# Antibody mutations against a bacterial HIRAN domain-containing protein

The starting design is an antibody Fv set against a bacterial HIRAN domain-containing protein. Every structure and outcome here is a model's prediction, untested by experiment.

Target: MTSIAVAGSRFRNREYLEKELEKSKIYYLTREKDNLYDEKAIKIVGETGYVIGYVPRKENYILSNLLDGGKLLYCRVTEYNLYEDCIYANVYLSYKDVIETVENSLKMVLDKSRIKLIN

Starting design: VH: QVQLPESGPRLVKPSETLSLTCSVSGESISKSGVAYTWIRQHPGKGLEWIGNIYFTGIDFYSPSLKTRLTISIDTSKNQFYLRLNSATAADTAVYYCARLPITSNPELVTPDNPAVWGQGTTVTVSS VL: DIVMTQSPLSLPVTPGEPASISCRSSQSLHDGYGKDFLDWYLQKPGQSPQLLIYLASRRYSGVPDRFSGSGSGTYFTLKISRVEAEDVGVYYCMQNFDFPYTFGQGTKVEIK

In silico complex, binder last:
């Protein structure tokens, strides 16, 4: 588990952030390999597919290697203040690939109830 | 192939409610990475975004219409809806529904998540 | 609301020649992470709009490579390197940086 401050949320649509963060605290981490500013960039993505921000550059090295190695990462938002452009989250490693191989063949990462099972 | 036919009354009287249905076929509407969208086009004019809804029920409305507008989704019927109360002649337009990938997240812009529009339906608000 | 202004509004073209359409936004569409939230659509006569370009410069699947987008911030350009007869219609830029999403006025491209 690693704590992060979500980067770049001030460049996202605030009304969308408010609705997304009120509805869900669970977000998915995905690589953005074609990012011009950071080749190790990691997006933080809501259920709908909307990007709420990025993993801070200082946290990217290990987390990007885990994602590139096929591991699944998610985060749980612990607190936020969009008025001050602040979103804080804890990052978790999911064991989805182990669990899905054995019993659940699909989408535990995208199902909030299945994410709880992994924790 | 995904198709999005619009349906509903083509003639609406002033002050009544404009109601349209978008029926999604060829995929489940319970799908991440898609904005289910209403867009209209007034006679001889350009495109106007009306609003988005997502499979989660999160919705966004054009501010100019927000006080009269409801967009809703019914995943069990594979449909989403437009309801515009207190219609006036200014609401006369061609109405499109669309499924649009969230293009601000480029990993969602893939051949298996296509941009698809309905054929459009003309709604006239007239007495 | 972000205002999108297209130029020209009418563009008569000769097949085989290049065409260029510009789009200006009243505020920056850049997200600070290398993305400009600007899409281009084409509405052919009698048809629904179709996506051509997303994120200012990325061609949508199936769009011919004679179409290209460029620009950043507040100024964007769609170019057609060699116009074909099937390219006629109305072109719209659209921003999806902030709600409400807004379109330019449209540029009508037609054969001279």
């Amino acid at each position: 588990m690693t704590s992060i401050a979500v980067a770049g949320s001030r460049f996202r649509n605030r009304e969308y952030l408010e609705k997304e963060l009120e509805k869900s605290k669970i977000y998915y981490l995905t690589r953005e390999k074609d990012n011009l500013y950071d080749e190790k960039a990691i997006k933080i993505v809501g259920e709908t597919g909307y990007v709420i921000g990025y993993v801070p550059r200082k946290e990217n090295y290990i987390l990007s290697n885990l994602l590139d190695g096929g591991k699944l990462l998610y985060c749980r938002v612990t607190e936020y203040n969009l008025y001050e452009d602040c979103i804080y989250a804890n990052v978790y490693l999911s064991y989805k690939d182990v669990i899905e191989t054995v019993e659940n063949s699909l989408k535990m990462v995208l199902d909030k109830s299945r994410i709880k099972l992994i924790n | 192939q995904v198709q999005l036919p619009e349906s509903g009354p083509r003639l609406v009287k002033p002050s009544e409610t404009l109601s349209l249905t978008c029926s999604v076929s060829g995929e489940s509407i319970s799908k991440s990475g898609v904005a289910y969208t209403w867009i209209r086009q007034h006679p001889g004019k350009g495109l106007e975004w009306i609003g988005n809804i997502y499979f989660t029920g999160i919705d966004f409305y054009s501010p100019s219409l927000k006080t009269r507008l409801t967009i809703s989704i019914d995943t069990s019927k594979n449909q989403f809806y437009l309801r515009l109360n207190s219609a006036t002649a200014a609401d006369t337009a061609v109405y499109y529904c669309a499924r649009l990938p969230i293009t601000s997240n480029p990993e969602l812009v893939t051949p298996d998540n296509p941009a698809v529009w309905g054929q459009g339906t003309t709604v006239t608000v007239s007495s | 609301d972000i205002v999108m202004t297209q130029s020209p509004l009418s563009l008569p073209v000769t097949p085989g020649e290049p065409a260029s359409i510009s789009c200006r936004s009243s505020q920056s569409l850049h997200d600070g992470y290398g993305k400009d939230f600007l899409d281009w659509y084409l509405q052919k006569p009698g048809q629904s709009p179709q996506l051509l370009i997303y994120l200012a410069s990325r061609r949508y699947s199936g769009v011919p490579d004679r179409f290209s987008g460029s620009g950043s911030g507040t100024y964007f350009t769609l170019k057609i390197s060699r116009v074909e007869a099937e390219d006629v219609g109305v072109y719209y830029c659209m921003q999806n940086f902030d709600f409400p999403y807004t379109f330019g006025q449209g540029t009508k491209v037609e054969i001279k």

Numbering is sequential along each chain. Heavy CDR-H2 lies against a target helix, with I58 on K19, E20 and K23, F60 on E15, Y16 and K19, and D59 in a salt bridge with K19. Heavy CDR-H1 and CDR-H3 meet the target's E47–V51 loop, and heavy N105 and E107 engage target K43. Light CDR-L1 pairs charges with target R12 and E32, while CDR-L3 reaches target N13 and Y16.

Each variant is made from, and compared with, the incumbent: the best design so far.

## Variant 1

Q: What follows from heavy F to E at position 60, light Y to K at position 33 and light K to Y at position 35?

A: The variant is far inferior by the score, with no reliable pose. It gives up two aromatic rings, heavy F60 on the helix and light Y33 on target G8, F11 and Y54. Charged replacements may fill those surfaces poorly, but no mutation is isolated.

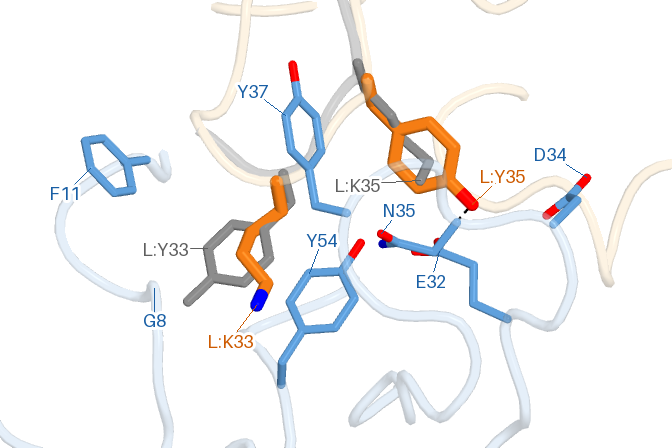
Light positions 33 (Y to K) and 35 (K to Y) near target F11, E32 and Y54, with old side chains gray, new ones orange and target residues blue. These views use one predicted model apiece and draw its polar contacts as dashes; only those that persist from model to model count as bonds in the text.

## Variant 2

Q: What about heavy S to N at position 104 with light K to Y at position 35?

A: The predicted effect is positive, and this becomes the incumbent. Where serine made no lasting contact, heavy N104 rests on target Y50 and V51 and hydrogen-bonds to the V51 backbone. Light Y35 replaces the salt bridge to target E32 with a hydrogen bond and packing. Either could account for the gain.

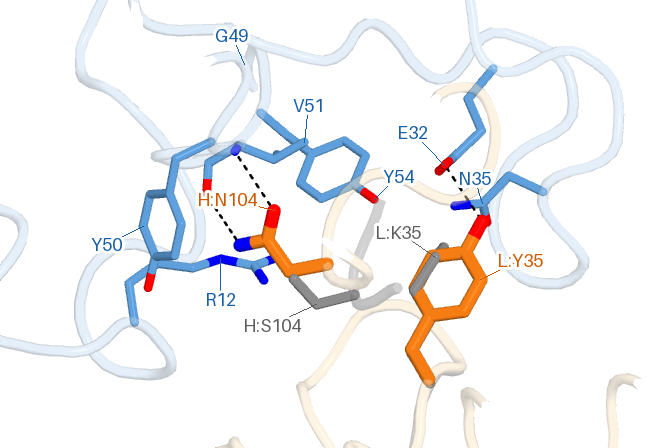
Heavy S to N at position 104 and light K to Y at position 35, near target E32, Y50 and V51.

## Variant 3

Q: How does heavy Y to R at position 54 fare alongside heavy G to Y at position 57?

A: It is far inferior by the score, and its placement is uncertain. Heavy Y54 had lain against target Y16 and T48, while G57 made no stable contact. Losing the ring or stiffening the glycine turn could be responsible.

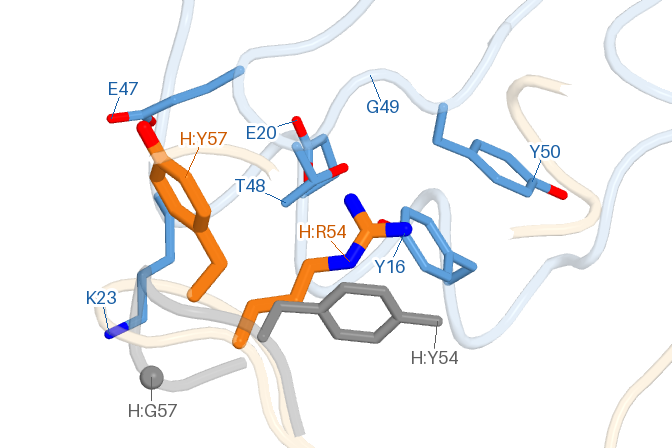
Heavy positions 54 (Y to R) and 57 (G to Y), overlaid on the incumbent's pose near target Y16, K23 and T48.

## Variant 4

Q: What does heavy N to D at position 104 do?

A: The predicted effect is strongly negative. Aspartate keeps target Y50 and gains a salt bridge with target R12, but loses both the packing and the backbone hydrogen bond at V51. Unlike asparagine, its side chain cannot donate a hydrogen bond, which may explain the loss.

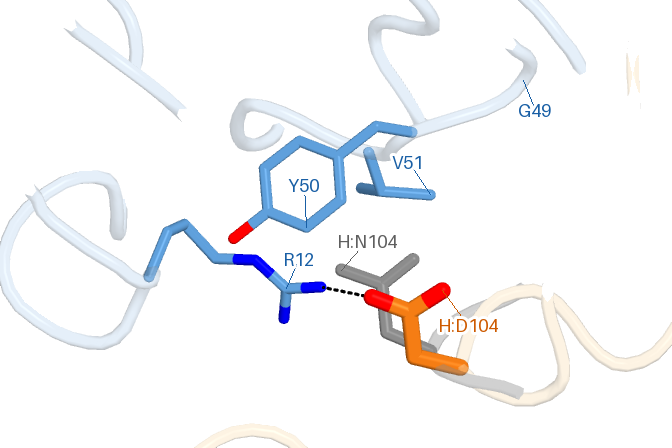
Heavy N to D at position 104, near target R12, Y50 and V51.

## Variant 5

Q: What comes of heavy F to L at position 55 and heavy F to H at position 60?

A: By the score, the pair is far inferior, and no dependable pose emerges. The rings had covered target E47 and S105, and target E15, Y16 and K19, respectively. Smaller leucine or more polar histidine may weaken that packing.

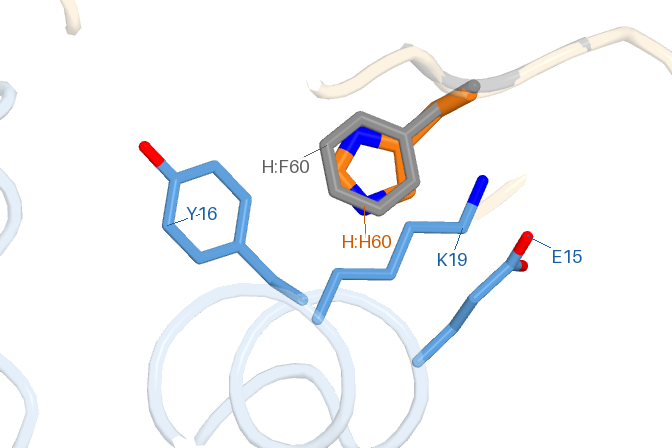
Heavy F to H at position 60, overlaid on the incumbent's pose near target E15, Y16 and K19.

## Variant 6

Q: Does light F to Y at position 37 matter?

A: Its predicted effect is strongly negative, leaving the pose unresolved. Light F37 only grazed target R12, so the contacts do not explain such a cost for one hydroxyl.

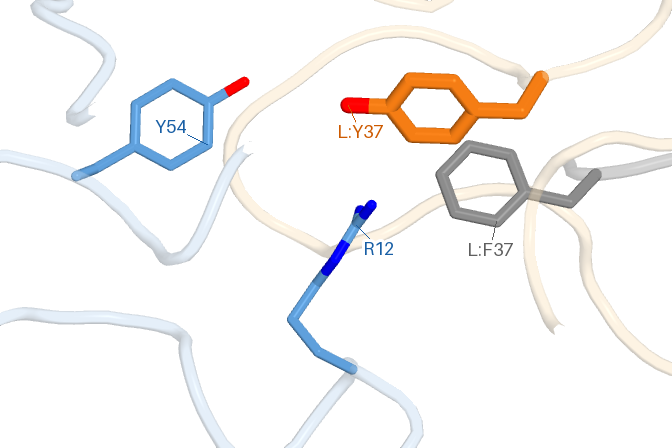
Light F to Y at position 37, near target R12 and Y54.

## Variant 7

Q: What if light F to Y at position 37 joins heavy S to I at position 32 and heavy F to L at position 60?

A: This combination is superior by the score and becomes the incumbent. Light Y37 now hydrogen-bonds to target R12. Heavy I32 keeps target T48 but leaves S105, and heavy L60 keeps target E15 and Y16 but leaves K19. Heavy I58 gains target Y16, and heavy K66 pairs with target E15. The tyrosine fared poorly alone, so its effect appears to depend on context.

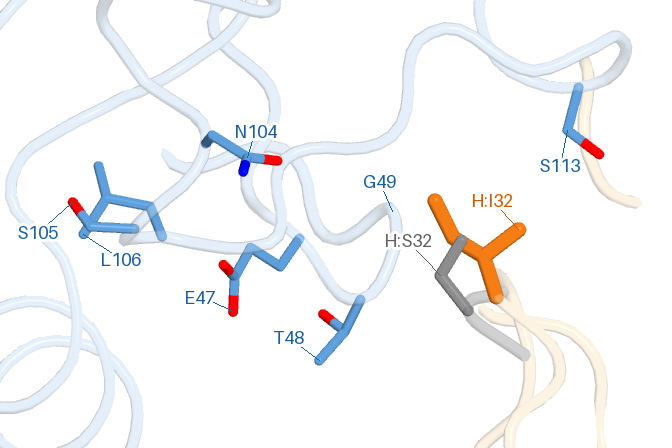
Heavy S to I at position 32, near target E47, T48 and G49.

## Variant 8

Q: How does heavy I to D at position 58 compare?

A: The variant is far inferior by the score and cannot be placed reliably. Isoleucine had nestled against target Y16, K19, E20 and K23. Despite the two lysines, this patch probably wants nonpolar contact with their long stems, and E20 could repel aspartate.

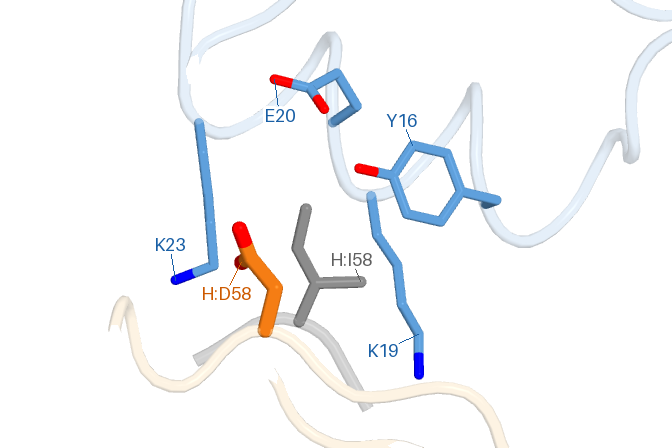
Heavy I to D at position 58, overlaid on the incumbent's pose near target Y16, K19, E20 and K23.

## Variant 9

Q: What results from heavy D to A at position 59 with light G to D at position 34?

A: A large negative effect is predicted. Heavy A59 keeps the backbone hydrogen bond to target K19 but forfeits the salt bridge. Light D34 adds contacts with target L36 and Y37, while its neighbours H30 and Y33 lose hydrogen bonds to target Y37 and N35. Either site could be at fault.

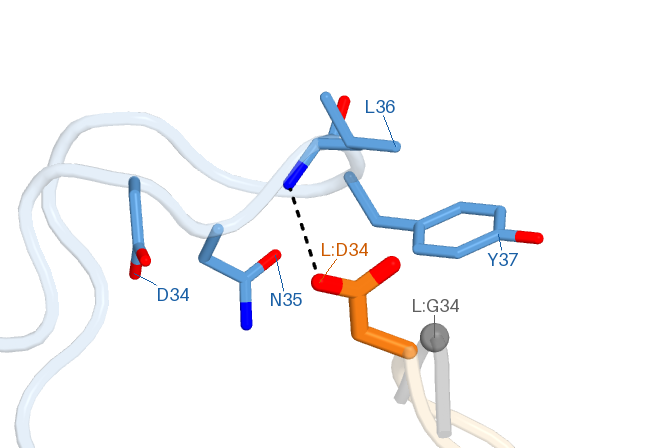
Light G to D at position 34, near target N35, L36 and Y37.

## Variant 10

Q: What happens with heavy S to R at position 30, A to S at position 35 and E to D at position 107?

A: The predicted effect is roughly neutral, so the incumbent stays. Heavy positions 30 and 35 make no lasting target contact in either form. Heavy D107 keeps the salt bridge to target K43 and adds one to R114, suggesting either acid serves.

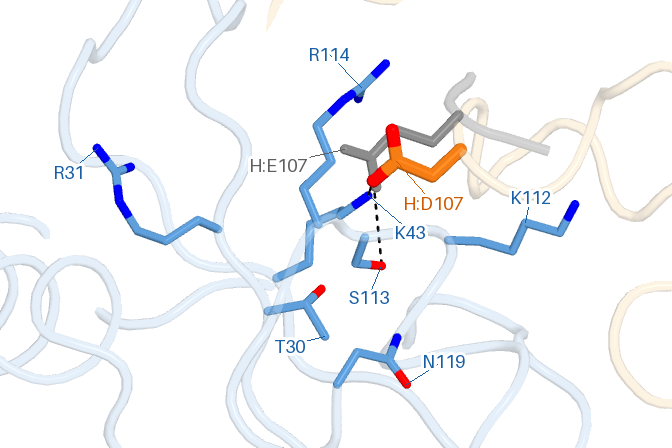
Heavy E to D at position 107, near target K43 and R114.

## Variant 11

Q: What about heavy N to S at position 104 and light Y to Q at position 35?

A: The score marks this as far inferior. Serine again loses hold of target Y50 and V51, and glutamine merely brushes target E32. This supports the pair from variant 2 without separating its members.

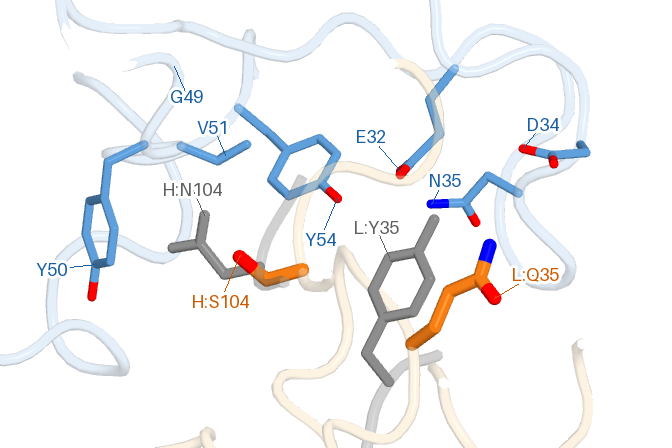
Heavy N to S at position 104 and light Y to Q at position 35, near target E32, Y50 and V51.

## Variant 12

Q: How do heavy I to L at position 102, light Y to P at position 35 and light D to L at position 98 fare?

A: Their predicted effect is negative. Heavy L102 shifts from target T48 to G49 while keeping Y50, and nearby heavy N104 loses its contacts. The light mutations remove hydrogen bonds to target E32 and N13. Any of these losses could contribute.

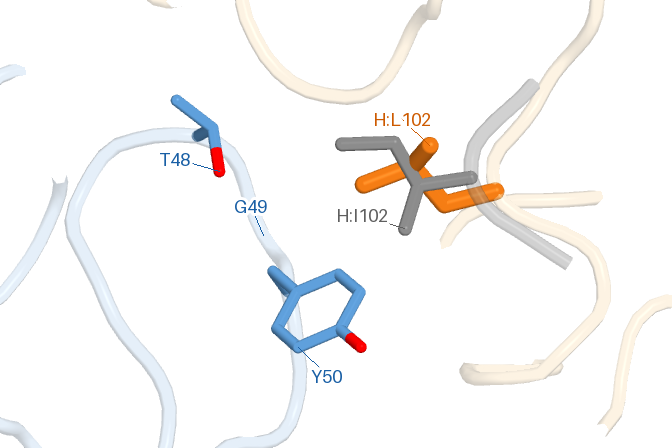
Heavy I to L at position 102, near target T48, G49 and Y50.

## Variant 13

Q: And heavy I to T at position 102 with light D to P at position 98?

A: The result is inferior by the score. Threonine trades packing against target T48 for a hydrogen bond to its backbone, also touching G49 and Y50. Proline loses aspartate's hydrogen bond to target N13. Variant 12 alters both positions too, so their effects remain entangled.

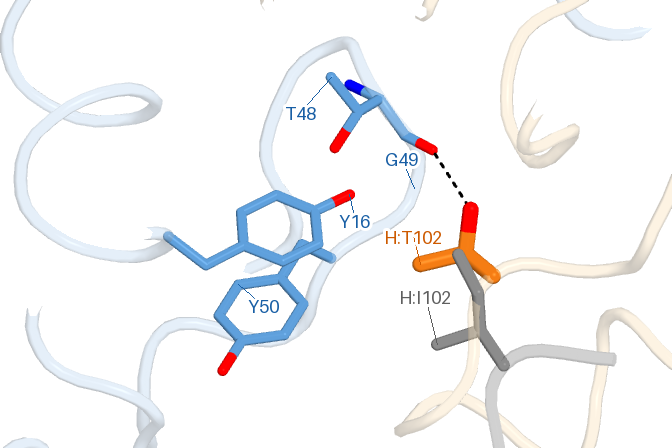
Heavy I to T at position 102, near target T48, G49 and Y50.

## Variant 14

Q: What do heavy D to W at position 59 and heavy N to K at position 104 bring?

A: The predicted effect is strongly negative, with no trustworthy pose. Tryptophan cannot form the salt bridge to target K19. Lysine may fit poorly where asparagine met target Y50 and V51, especially with R12 nearby.

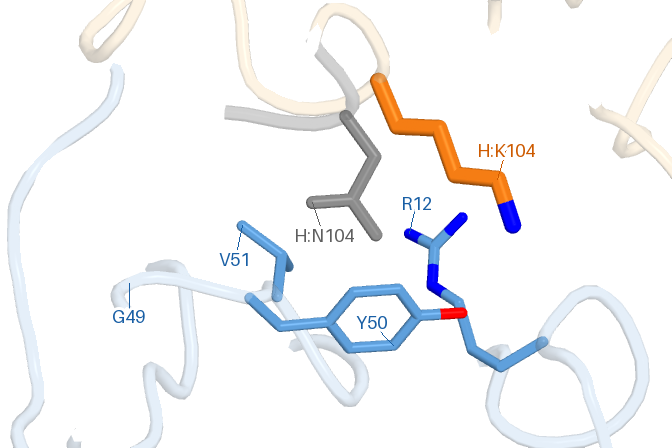
Heavy N to K at position 104, overlaid on the incumbent's pose near target R12, Y50 and V51.

## Variant 15

Q: What is the effect of light F to S at position 99?

A: The variant is superior by the score and takes over as incumbent. Phenylalanine only leaned on target N13, whereas serine hydrogen-bonds to both N13 and E15. Heavy Y61 gains a backbone hydrogen bond to target E15 as heavy K66 loses its salt bridge there. This polar spot seems to suit a small hydroxyl better than a ring.

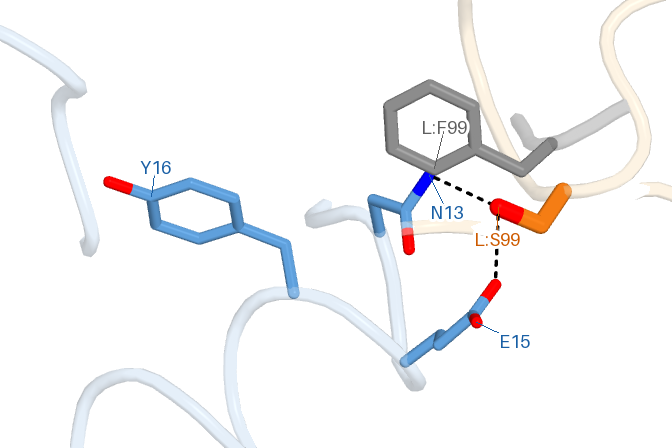
Light F to S at position 99, near target N13, E15 and Y16.

## Variant 16

Q: What follows from heavy I to W at position 58, light G to V at position 34 and light F to I at position 97?

A: The prediction is a large negative effect. Heavy W58 exchanges target Y16 for T48, and heavy I32, F55 and T56 each lose a contact with the target's E47–G49 stretch, perhaps through crowding. Light V34 adds packing on target N35 and Y37, and light I97 keeps target F11 and adds a backbone bond to N13. No single cause is established.

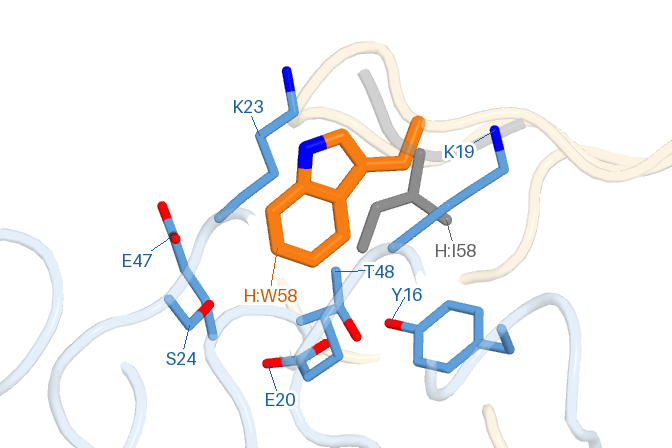
Heavy I to W at position 58, near target Y16, K19, E20, K23 and T48.

## Variant 17

Q: What does heavy G to N at position 57 change?

A: The score is about level, and the incumbent stays. Both residues only skim target K23, and heavy I32 loses contact with target E47 and G49 at no evident cost. Asparagine tolerates glycine-like turns, which may explain the indifference.

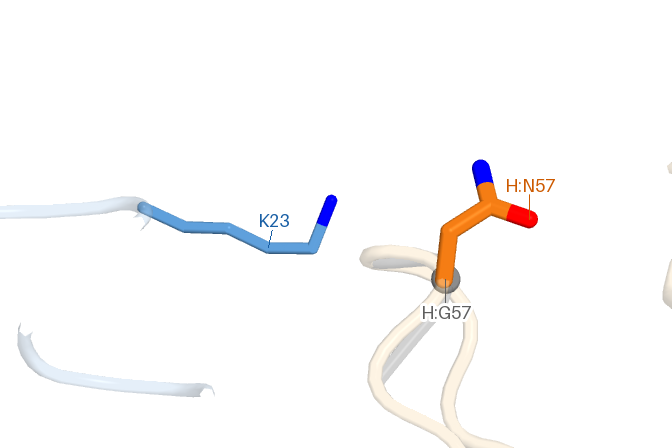
Heavy G to N at position 57, near target K23.

## The resulting design

Variant 15 is the overall best, far superior to the start by the score, with a confidently predicted interface. It carries heavy I32, L60 and N104, and light Y35, Y37 and S99.

Final design: VH: QVQLPESGPRLVKPSETLSLTCSVSGESISKIGVAYTWIRQHPGKGLEWIGNIYFTGIDLYSPSLKTRLTISIDTSKNQFYLRLNSATAADTAVYYCARLPITNNPELVTPDNPAVWGQGTTVTVSS VL: DIVMTQSPLSLPVTPGEPASISCRSSQSLHDGYGYDYLDWYLQKPGQSPQLLIYLASRRYSGVPDRFSGSGSGTYFTLKISRVEAEDVGVYYCMQNFDSPYTFGQGTKVEIK

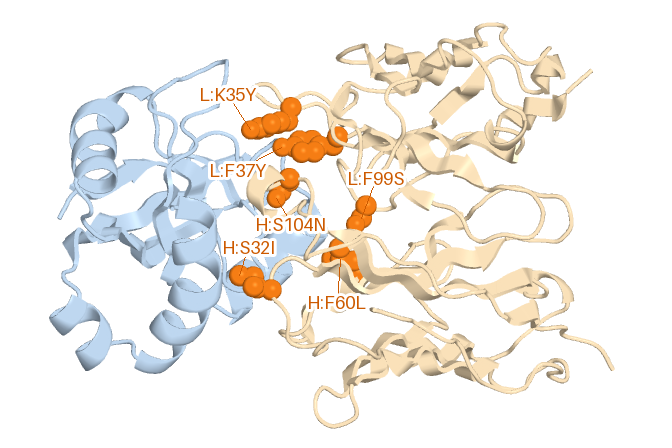
The final complex, with the target pale blue, the binder pale orange and side chains that differ from the start as orange spheres.

## What the target wants

Along the target's Y16–K23 helix, the predictions favor nonpolar packing from heavy I58, supported by Y54 and L60, with heavy D59 pairing with target K19. At the E47–V51 loop, they favor heavy I32, F55 and I102 for packing and the neutral amide of heavy N104 for the V51 backbone. Target K43 is met by heavy N105 and either acid at heavy 107.

On the light chain, they favor a small hydroxyl at position 99 for target N13 and E15. The best design also uses light Y33 against target Y54, Y35 at target E32, D31 and Y37 at target R12, and D98 at the target R14 backbone, though these are not individually shown to help.

Single mutations argue against aspartate at heavy 58 or 104, and against light Y37 without its accompanying mutations. Grouped ones more tentatively warn against bulk at heavy 58, charge at heavy 54 or 60, and losing the acid at heavy 59 or light 98. An added salt bridge is no reason to give up close packing and a backbone hydrogen bond.